The target is dihydroneopterin triphosphate pyrophosphatase from Corynebacterium.

Target sequence: MTPEFILDLRKKIGHTELWLPGVTAIILKGDEVLLVKRSDNGEWTPVTGICDPREEPHVTAVREAKEETGLEVAVEKLLWVQAVGPVEYPNGDVTSYVDTAFVCRPTADTDPYPADDESTDVAWFHVKHLPPMQPRFSHLIQAAREGISGFGSQNS

Starting binder, a 65-residue minibinder: GREEKIEEAAKELIKLIKKNGKVSEEDMRAVIRKVFGDDKSEEEYDELYYDVWYELSRRLDLYRF

In silico complex, binder last:
Amino acid sequence: MTPEFILDLRKKIGHTELWLPGVTAIILKGDEVLLVKRSDNGEWTPVTGICDPREEPHVTAVREAKEETGLEVAVEKLLWVQAVGPVEYPNGDVTSYVDTAFVCRPTADTDPYPADDESTDVAWFHVKHLPPMQPRFSHLIQAAREGISGFGSQNS
Amino acid sequence: GREEKIEEAAKELIKLIKKNGKVSEEDMRAVIRKVFGDDKSEEEYDELYYDVWYELSRRLDLYRF
Repeated sequence: MTPEFILDLRKKIGHTELWLPGVTAIILKGDEVLLVKRSDNGEWTPVTGICDPREEPHVTAVREAKEETGLEVAVEKLLWVQAVGPVEYPNGDVTSYVDTAFVCRPTADTDPYPADDESTDVAWFHVKHLPPMQPRFSHLIQAAREGISGFGSQNS
Repeated sequence: GREEKIEEAAKELIKLIKKNGKVSEEDMRAVIRKVFGDDKSEEEYDELYYDVWYELSRRLDLYRF
């Protein structure tokens, strides 16, 4: 669901390019990463989300993991910061993001599930047998595996 | 009523998005004229544009990156 504060902003600015703080949570358990299957396009991705107004990005990571998968997670470290976009949406809106990626780990051994309508499936994938995904996401998972943090987009 | 026609127009635009991948401002204005008729002032069409676009935006699963 599109957050209400974004809809309120769009009422004032129309389709003009909007910049939002985004988060990517790379949730690891051993050699496995948690991925969600997006309901809009069927792609497997890490958990992503948008910061609520005044919300710290690491708080967003924990909140989105819970909302989307039901998992309680802890943020282990800052992984990556990069610009993402522009993304053109089907209604003509244009949005870009500053994405802050974190390495996260479950705080309990519970099974994840598609906890909201944004995903149709949630599953653990071995990091050496990842499904097809955008290069941006596979690069984040690889960086997390290697213990490397950094900044800057891989695609320009 | 007006609200029901706004919803009808938004649903029509969703069908166009499913077919074509997106809608333009021209597409949105054409659907509005189809649903609300040709007898409105330009100011009324501008107001309807924002109301229909808002309803469309509420119904779409947007802002994924």

Every structure and every outcome described here was computed, and none was measured in a laboratory.

The first candidate carried two mutations, S57H and L60Q, and scored below the parent, which stayed as it was. Both residues sit on the binder's third helix. In the parent, S57 hydrogen-bonded to the target's N91, while L60 only grazed T2 and N91. The model settled on no reliable placement for either new side chain, so the contacts cannot explain the drop.

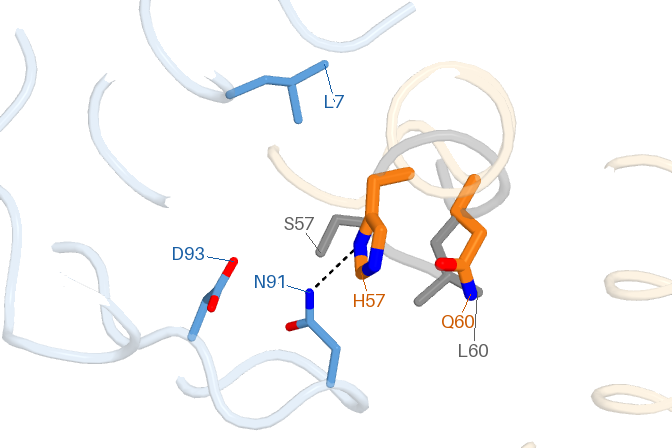
S57H and L60Q near target residues L7, N91 and D93, with old side chains in gray, new ones in orange and the target in blue. Dashes in these pictures mark polar contacts in a single prediction; the text counts only contacts that most of the models share.

Next came a single mutation, W53N, also on helix 3. It scored far above the parent and was carried forward. W53 had rested against the target's R10, G14, H15 and D93, with a hydrogen bond to D93. N53 gave up that broad contact but hydrogen-bonded to both N91 and D93. Nearby, the binder's Y49 now lay against H15, and D51 formed a salt bridge with K11. A smaller, polar side chain probably suits this spot better than a bulky ring.

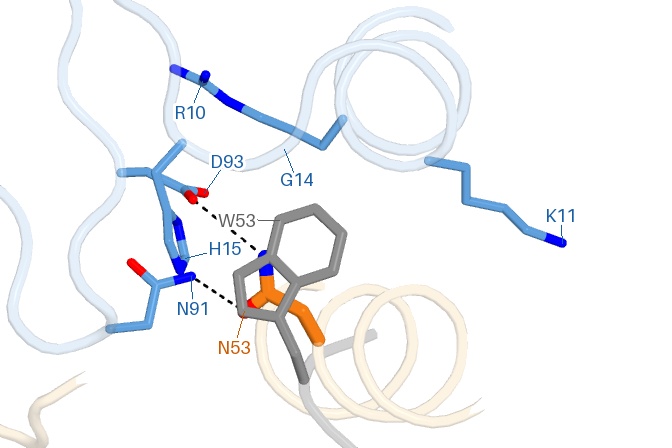
W53N beside target residues R10, K11, G14, H15, N91 and D93.

The following candidate paired Y54R on helix 3 with R64K in the C-terminal loop. It scored below the parent, so neither mutation was kept. Y54 had sat against the target's L7 and K11. R54 stayed on L7 and added salt bridges to E4 and D8. At the other site, R64 had bridged to D40, hydrogen-bonded to S39 and to the backbone of E118, and touched R38, D40 and E118. K64 kept only its contact with R38 and its own backbone's hydrogen bond to Y89. Those losses may outweigh the gains at 54, though the pair cannot be separated.

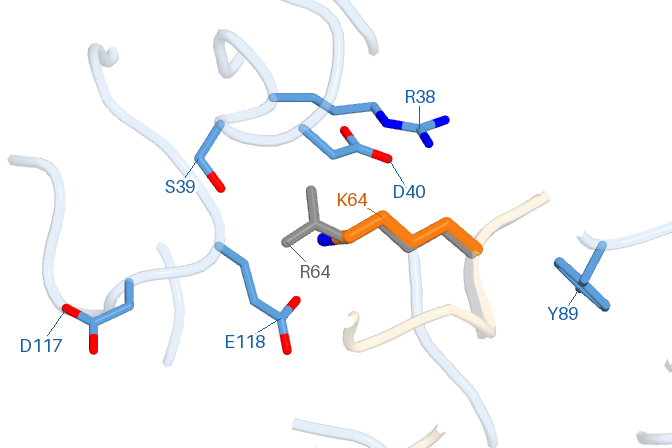
R64K beside target residues R38, S39, D40, Y89, D117 and E118.

Y54N was then tried alone, and it scored level with the parent, which remained unchanged. N54 still touched the target's L7 and K11, and its side chain hydrogen-bonded to the backbone of L7. Around it, the binder's S57 and R58 gained contacts with T2 and E4, while D61 and L62 lost hydrogen bonds to T2. These gains and losses may roughly cancel.

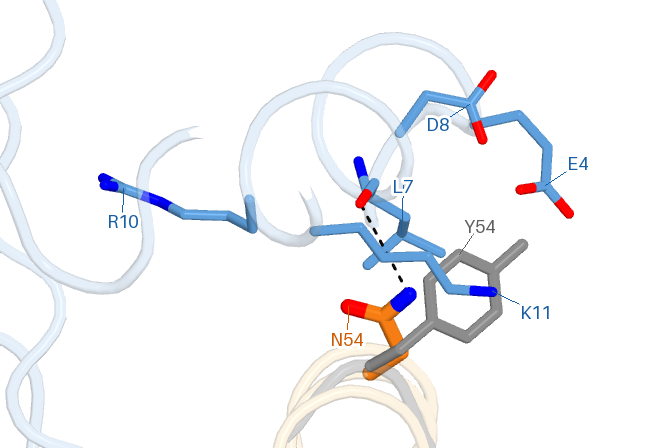
Y54N beside target residues E4, L7, D8, R10 and K11.

Another candidate joined E25D, on helix 2, with F65I, at the C-terminal end. It scored below the parent and was set aside. E25 had lain against the target's H15, and the shorter D25 hardly reached it. F65 filled a site lined by G22, T48, G49, V84, Y97 and D99. I65 kept most of that site but lost V84, and the neighboring R64 lost its backbone hydrogen bond to Y89. Isoleucine has no aromatic ring, which may leave the site less well filled, but E25D could also have contributed.

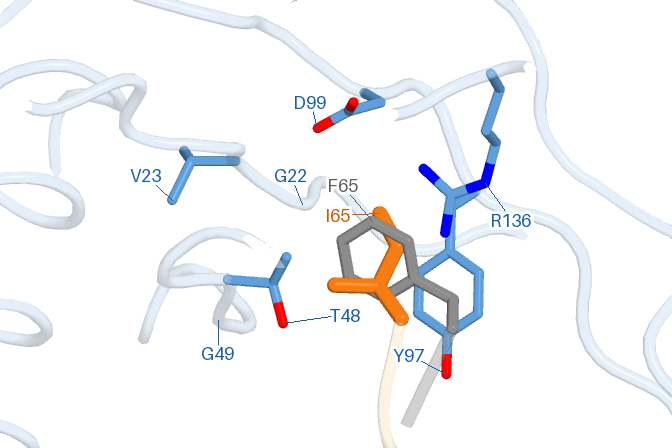
F65I beside target residues G22, V23, T48, G49, Y97, D99 and R136.

Y49F and S57D, both on helix 3, were tested together and scored level with the parent, so the parent stood. Y49 had both touched and hydrogen-bonded to the target's H15. F49, lacking the hydroxyl, only touched it, though the binder's N53 picked up a hydrogen bond to H15. D57 kept the hydrogen bond to N91, and its backbone gained one to T2, but its negative charge sat near D93. The mixed changes are consistent with no net effect.

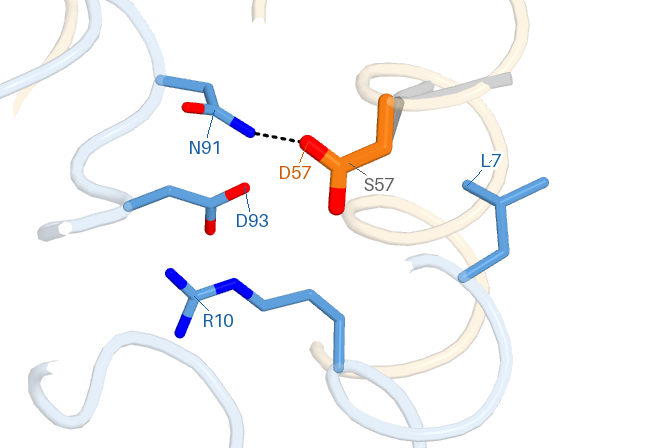
S57D beside target residues L7, R10, N91 and D93.

Y54R returned in the next candidate, this time with D61G from the C-terminal loop. The pair scored above the parent, and both mutations were carried forward. R54 again formed salt bridges with the target's E4 and D8 and stayed against L7, where Y54 had touched only L7 and K11. D61 had hydrogen-bonded to T2 and to the backbone of M1, yet lay close to the like-charged E118. G61 gave up nearly all of this. Opposite charges at 54, and one less negative charge near E118, may both have helped, but this candidate doesn't show which mattered.

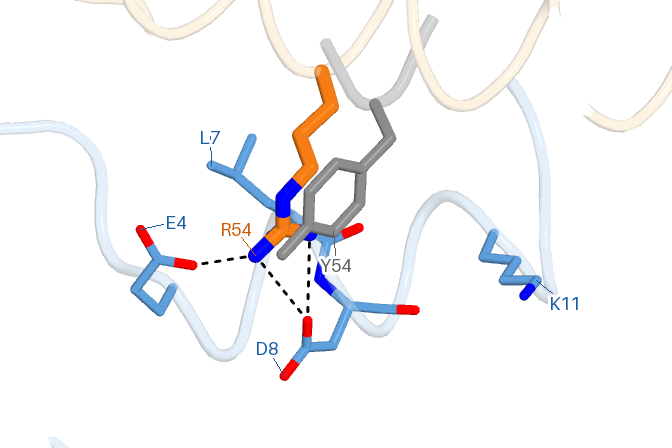
Y54R beside target residues E4, L7, D8 and K11.

I17L on helix 1 and R54F on helix 3 made up another candidate. It scored far below the parent and was dropped. I17 had rested against the target's P90, while R54 held its salt bridges to E4 and D8. Neither replacement was placed reliably, so there are no contacts to compare. Phenylalanine cannot form those salt bridges, which may be part of the reason.

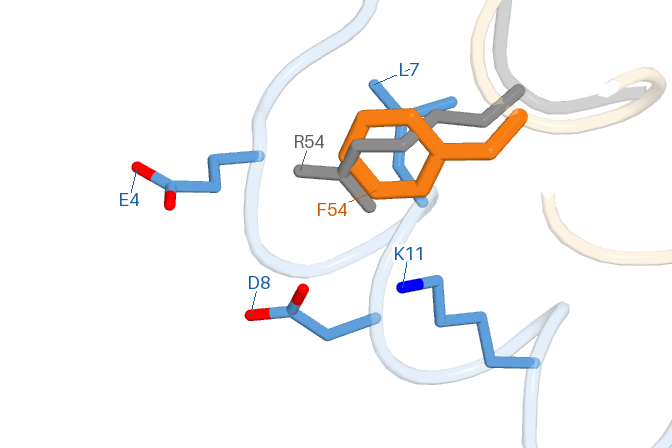
R54F beside target residues E4, L7, D8 and K11.

The mutations Y50E and L60I, both on helix 3, also went in together, and the result scored far below the parent, which was retained. Y50 had lain across the target's R10 and K11. E50 might be expected to attract those two positive residues, yet it scarcely met them and formed no salt bridge. L60 and I60 both sat at the margin of the interface. The binder's L62 also lost contact with Y89 and N91. Losing the aromatic surface at 50 is a plausible cause.

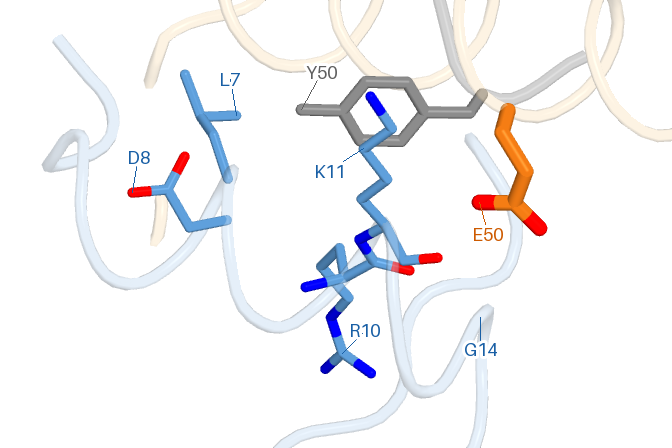
Y50E beside target residues L7, D8, R10, K11 and G14.

L62M, in the C-terminal loop, was tested by itself and scored far below the parent. The parent kept its leucine. Both side chains lay against the target's Y89 and N91, but the backbone at 62 lost its hydrogen bond to T2, and the binder's Y50 came away from R10. Methionine is more flexible than leucine, which may make it a poorer fit, though the contacts explain such a large drop only in part.

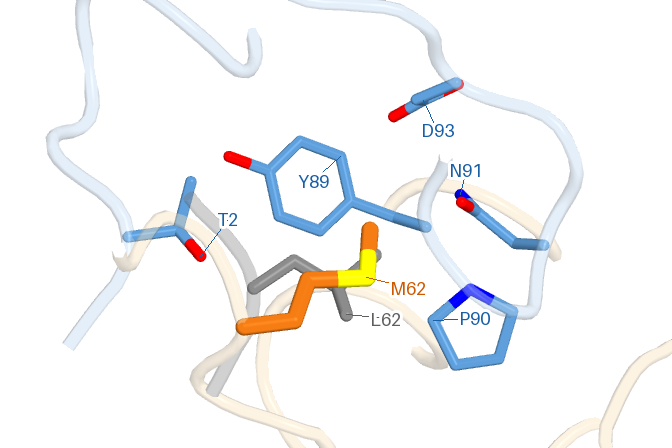
L62M beside target residues T2, Y89, P90, N91 and D93.

Position 62 was also changed in the next candidate, as L62F, alongside K22Q in the loop after helix 1. This one scored far below the parent and went no further. Q22 still touched the target's P90, just as K22 had. F62, however, left Y89 and N91 and only brushed T2 and S39, and the backbone hydrogen bond to T2 was gone. The larger ring probably does not fit where leucine did.

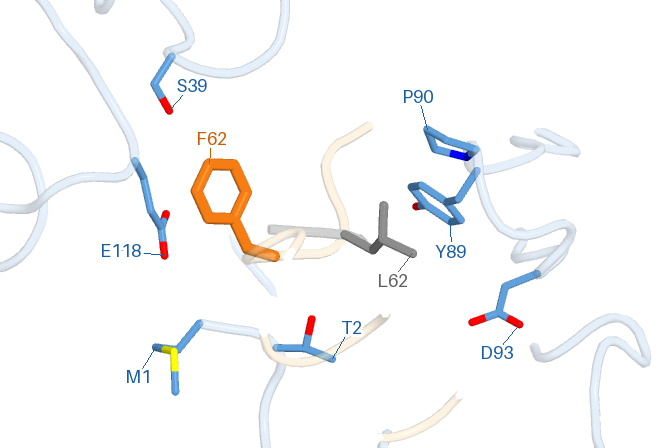
L62F beside target residues M1, T2, S39, Y89, P90, D93 and E118.

I17V and Y50W were then combined. The candidate scored above the parent, and both mutations were carried forward. V17 kept the contact that I17 had made with the target's P90. W50 held on to R10 and K11 and reached G14 and H15 as well. Tryptophan's larger aromatic surface is the likelier source of the gain, although the two mutations were not tested apart.

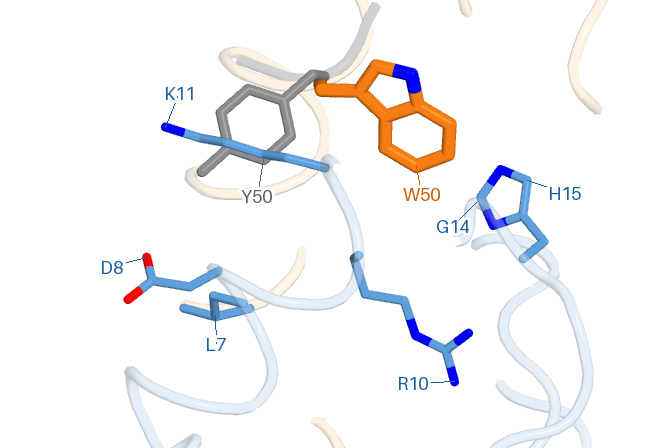
Y50W beside target residues L7, D8, R10, K11, G14 and H15.

K22E and F65H formed another pair, which scored below the parent and was not kept. E22 still rested on the target's P90. H65 stayed against G22, G49 and Y97 and gained a hydrogen bond to D99, but it lost T48, and the binder's R64 lost its backbone hydrogen bond to Y89. Histidine is smaller and more polar than phenylalanine, which may suit this site less. The charge reversal at 22 may also have counted.

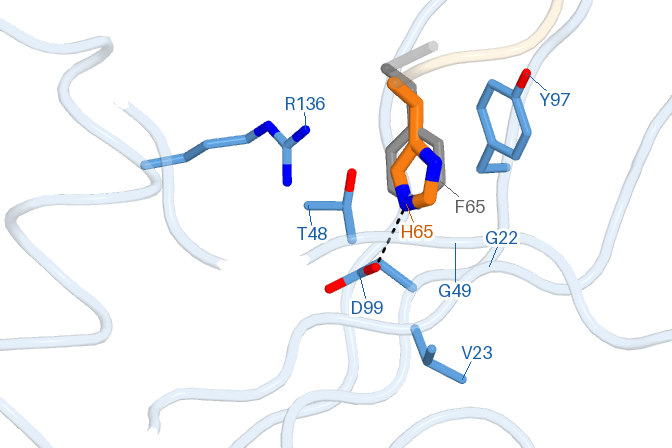
F65H beside target residues G22, V23, T48, G49, Y97, D99 and R136.

The next candidate held V23M, in the loop after helix 1, and W50E on helix 3. It scored far below the parent and was discarded. M23 preserved the backbone-to-backbone hydrogen bond with the target's P90 and added contact with N91. E50 gave up G14 and H15 and barely met R10 and K11, again without a salt bridge. The lost aromatic surface looks the likelier cause.

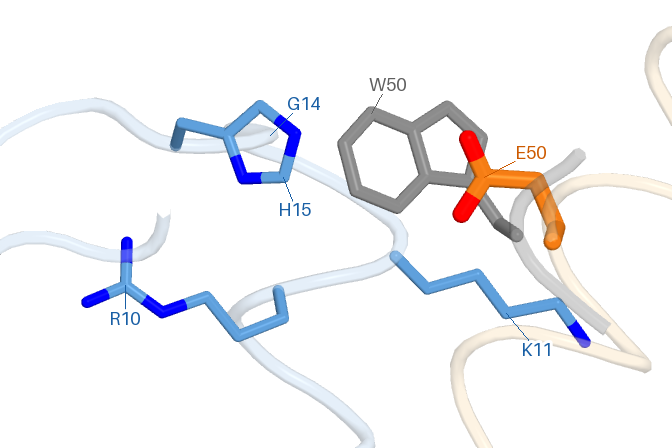
W50E beside target residues R10, K11, G14 and H15.

R54K and Y63D came next as a pair, scoring far below the parent, which was unchanged. K54 kept the salt bridge to the target's E4 but lost the one to D8. Y63, in the C-terminal loop, had touched T2, I6, Y89, D93 and T95 and hydrogen-bonded to R10 and D93. D63 formed a salt bridge with R10 but kept only I6 and Y89 of those packing contacts, and its charge sat near D93. Lost aromatic bulk and that repulsion may both have hurt.

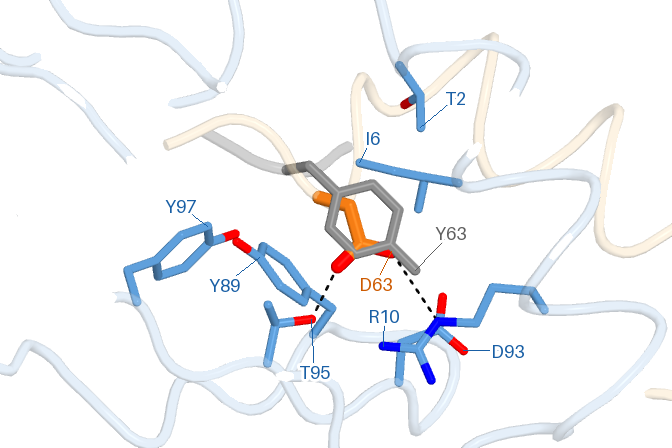
Y63D beside target residues T2, I6, R10, Y89, D93, T95 and Y97.

W50F and R54Y, both on helix 3, were tried together and scored far below the parent, so neither was adopted. F50 kept the target's K11 and G14 but lost R10 and H15. Y54 touched L7 and K11 without the salt bridges to E4 and D8. A smaller ring at one position and a lost positive charge at the other may each have contributed.

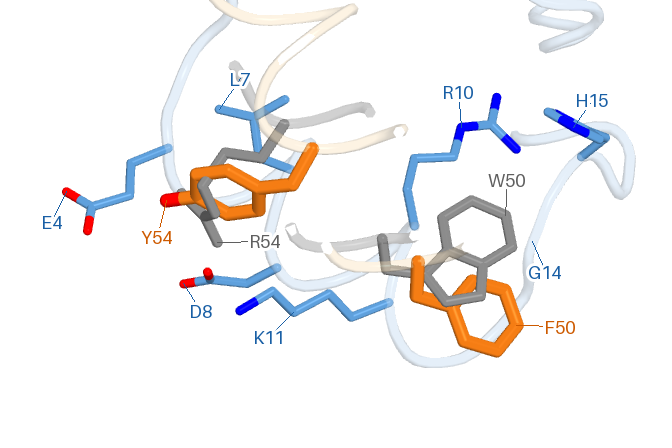
W50F and R54Y beside target residues E4, L7, D8, R10, K11, G14 and H15.

R54L was tested alone and scored below the parent, which kept its arginine. L54 still rested against the target's L7, but both salt bridges, to E4 and D8, were gone. With no other mutation present, the missing positive charge is the most direct explanation.

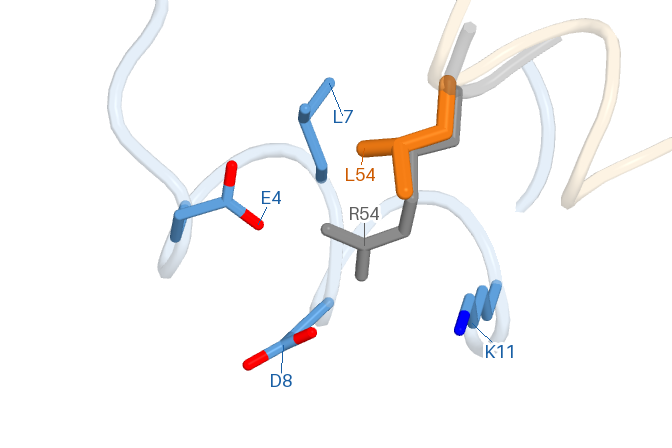
R54L beside target residues E4, L7, D8 and K11.

The overall best is therefore the parent that came out of the I17V and Y50W candidate. It differs from the start by I17V, Y50W, W53N, Y54R and D61G, and it scored far above it.

Final sequence: GREEKIEEAAKELIKLVKKNGKVSEEDMRAVIRKVFGDDKSEEEYDELYWDVNRELSRRLGLYRF

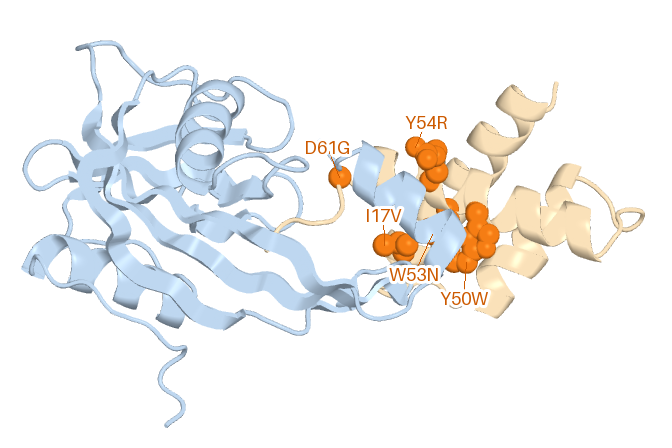
The whole final complex, with the target in pale blue, the binder in pale orange and the side chains that differ from the start as orange spheres.

What the predictions favor is a third helix with a distinct job at each contact position. Position 53 favors a compact, polar asparagine over tryptophan, a clear result from a single mutation. Position 54 favors arginine, facing the target's E4 and D8; leucine alone scored lower, and lysine, phenylalanine and tyrosine all appeared in poorer pairs. Position 50 appears to want a broad aromatic, ideally tryptophan, over R10, K11, G14 and H15. Glutamate failed to pair with the positive residues there in both candidates that carried it.

In the C-terminal loop, leucine at 62 is best left alone, since even methionine cost a great deal. Phenylalanine at 65 and tyrosine at 63 look worth keeping for their aromatic bulk, and arginine at 64 for its reach toward D40 and E118, though their replacements were only tested in pairs. Near P90, valine or isoleucine at 17 is compatible with good candidates. Position 57 seems to favor something small and polar near N91. The main things to avoid are acidic side chains at 50 and 63, and the loss of positive charge at 54.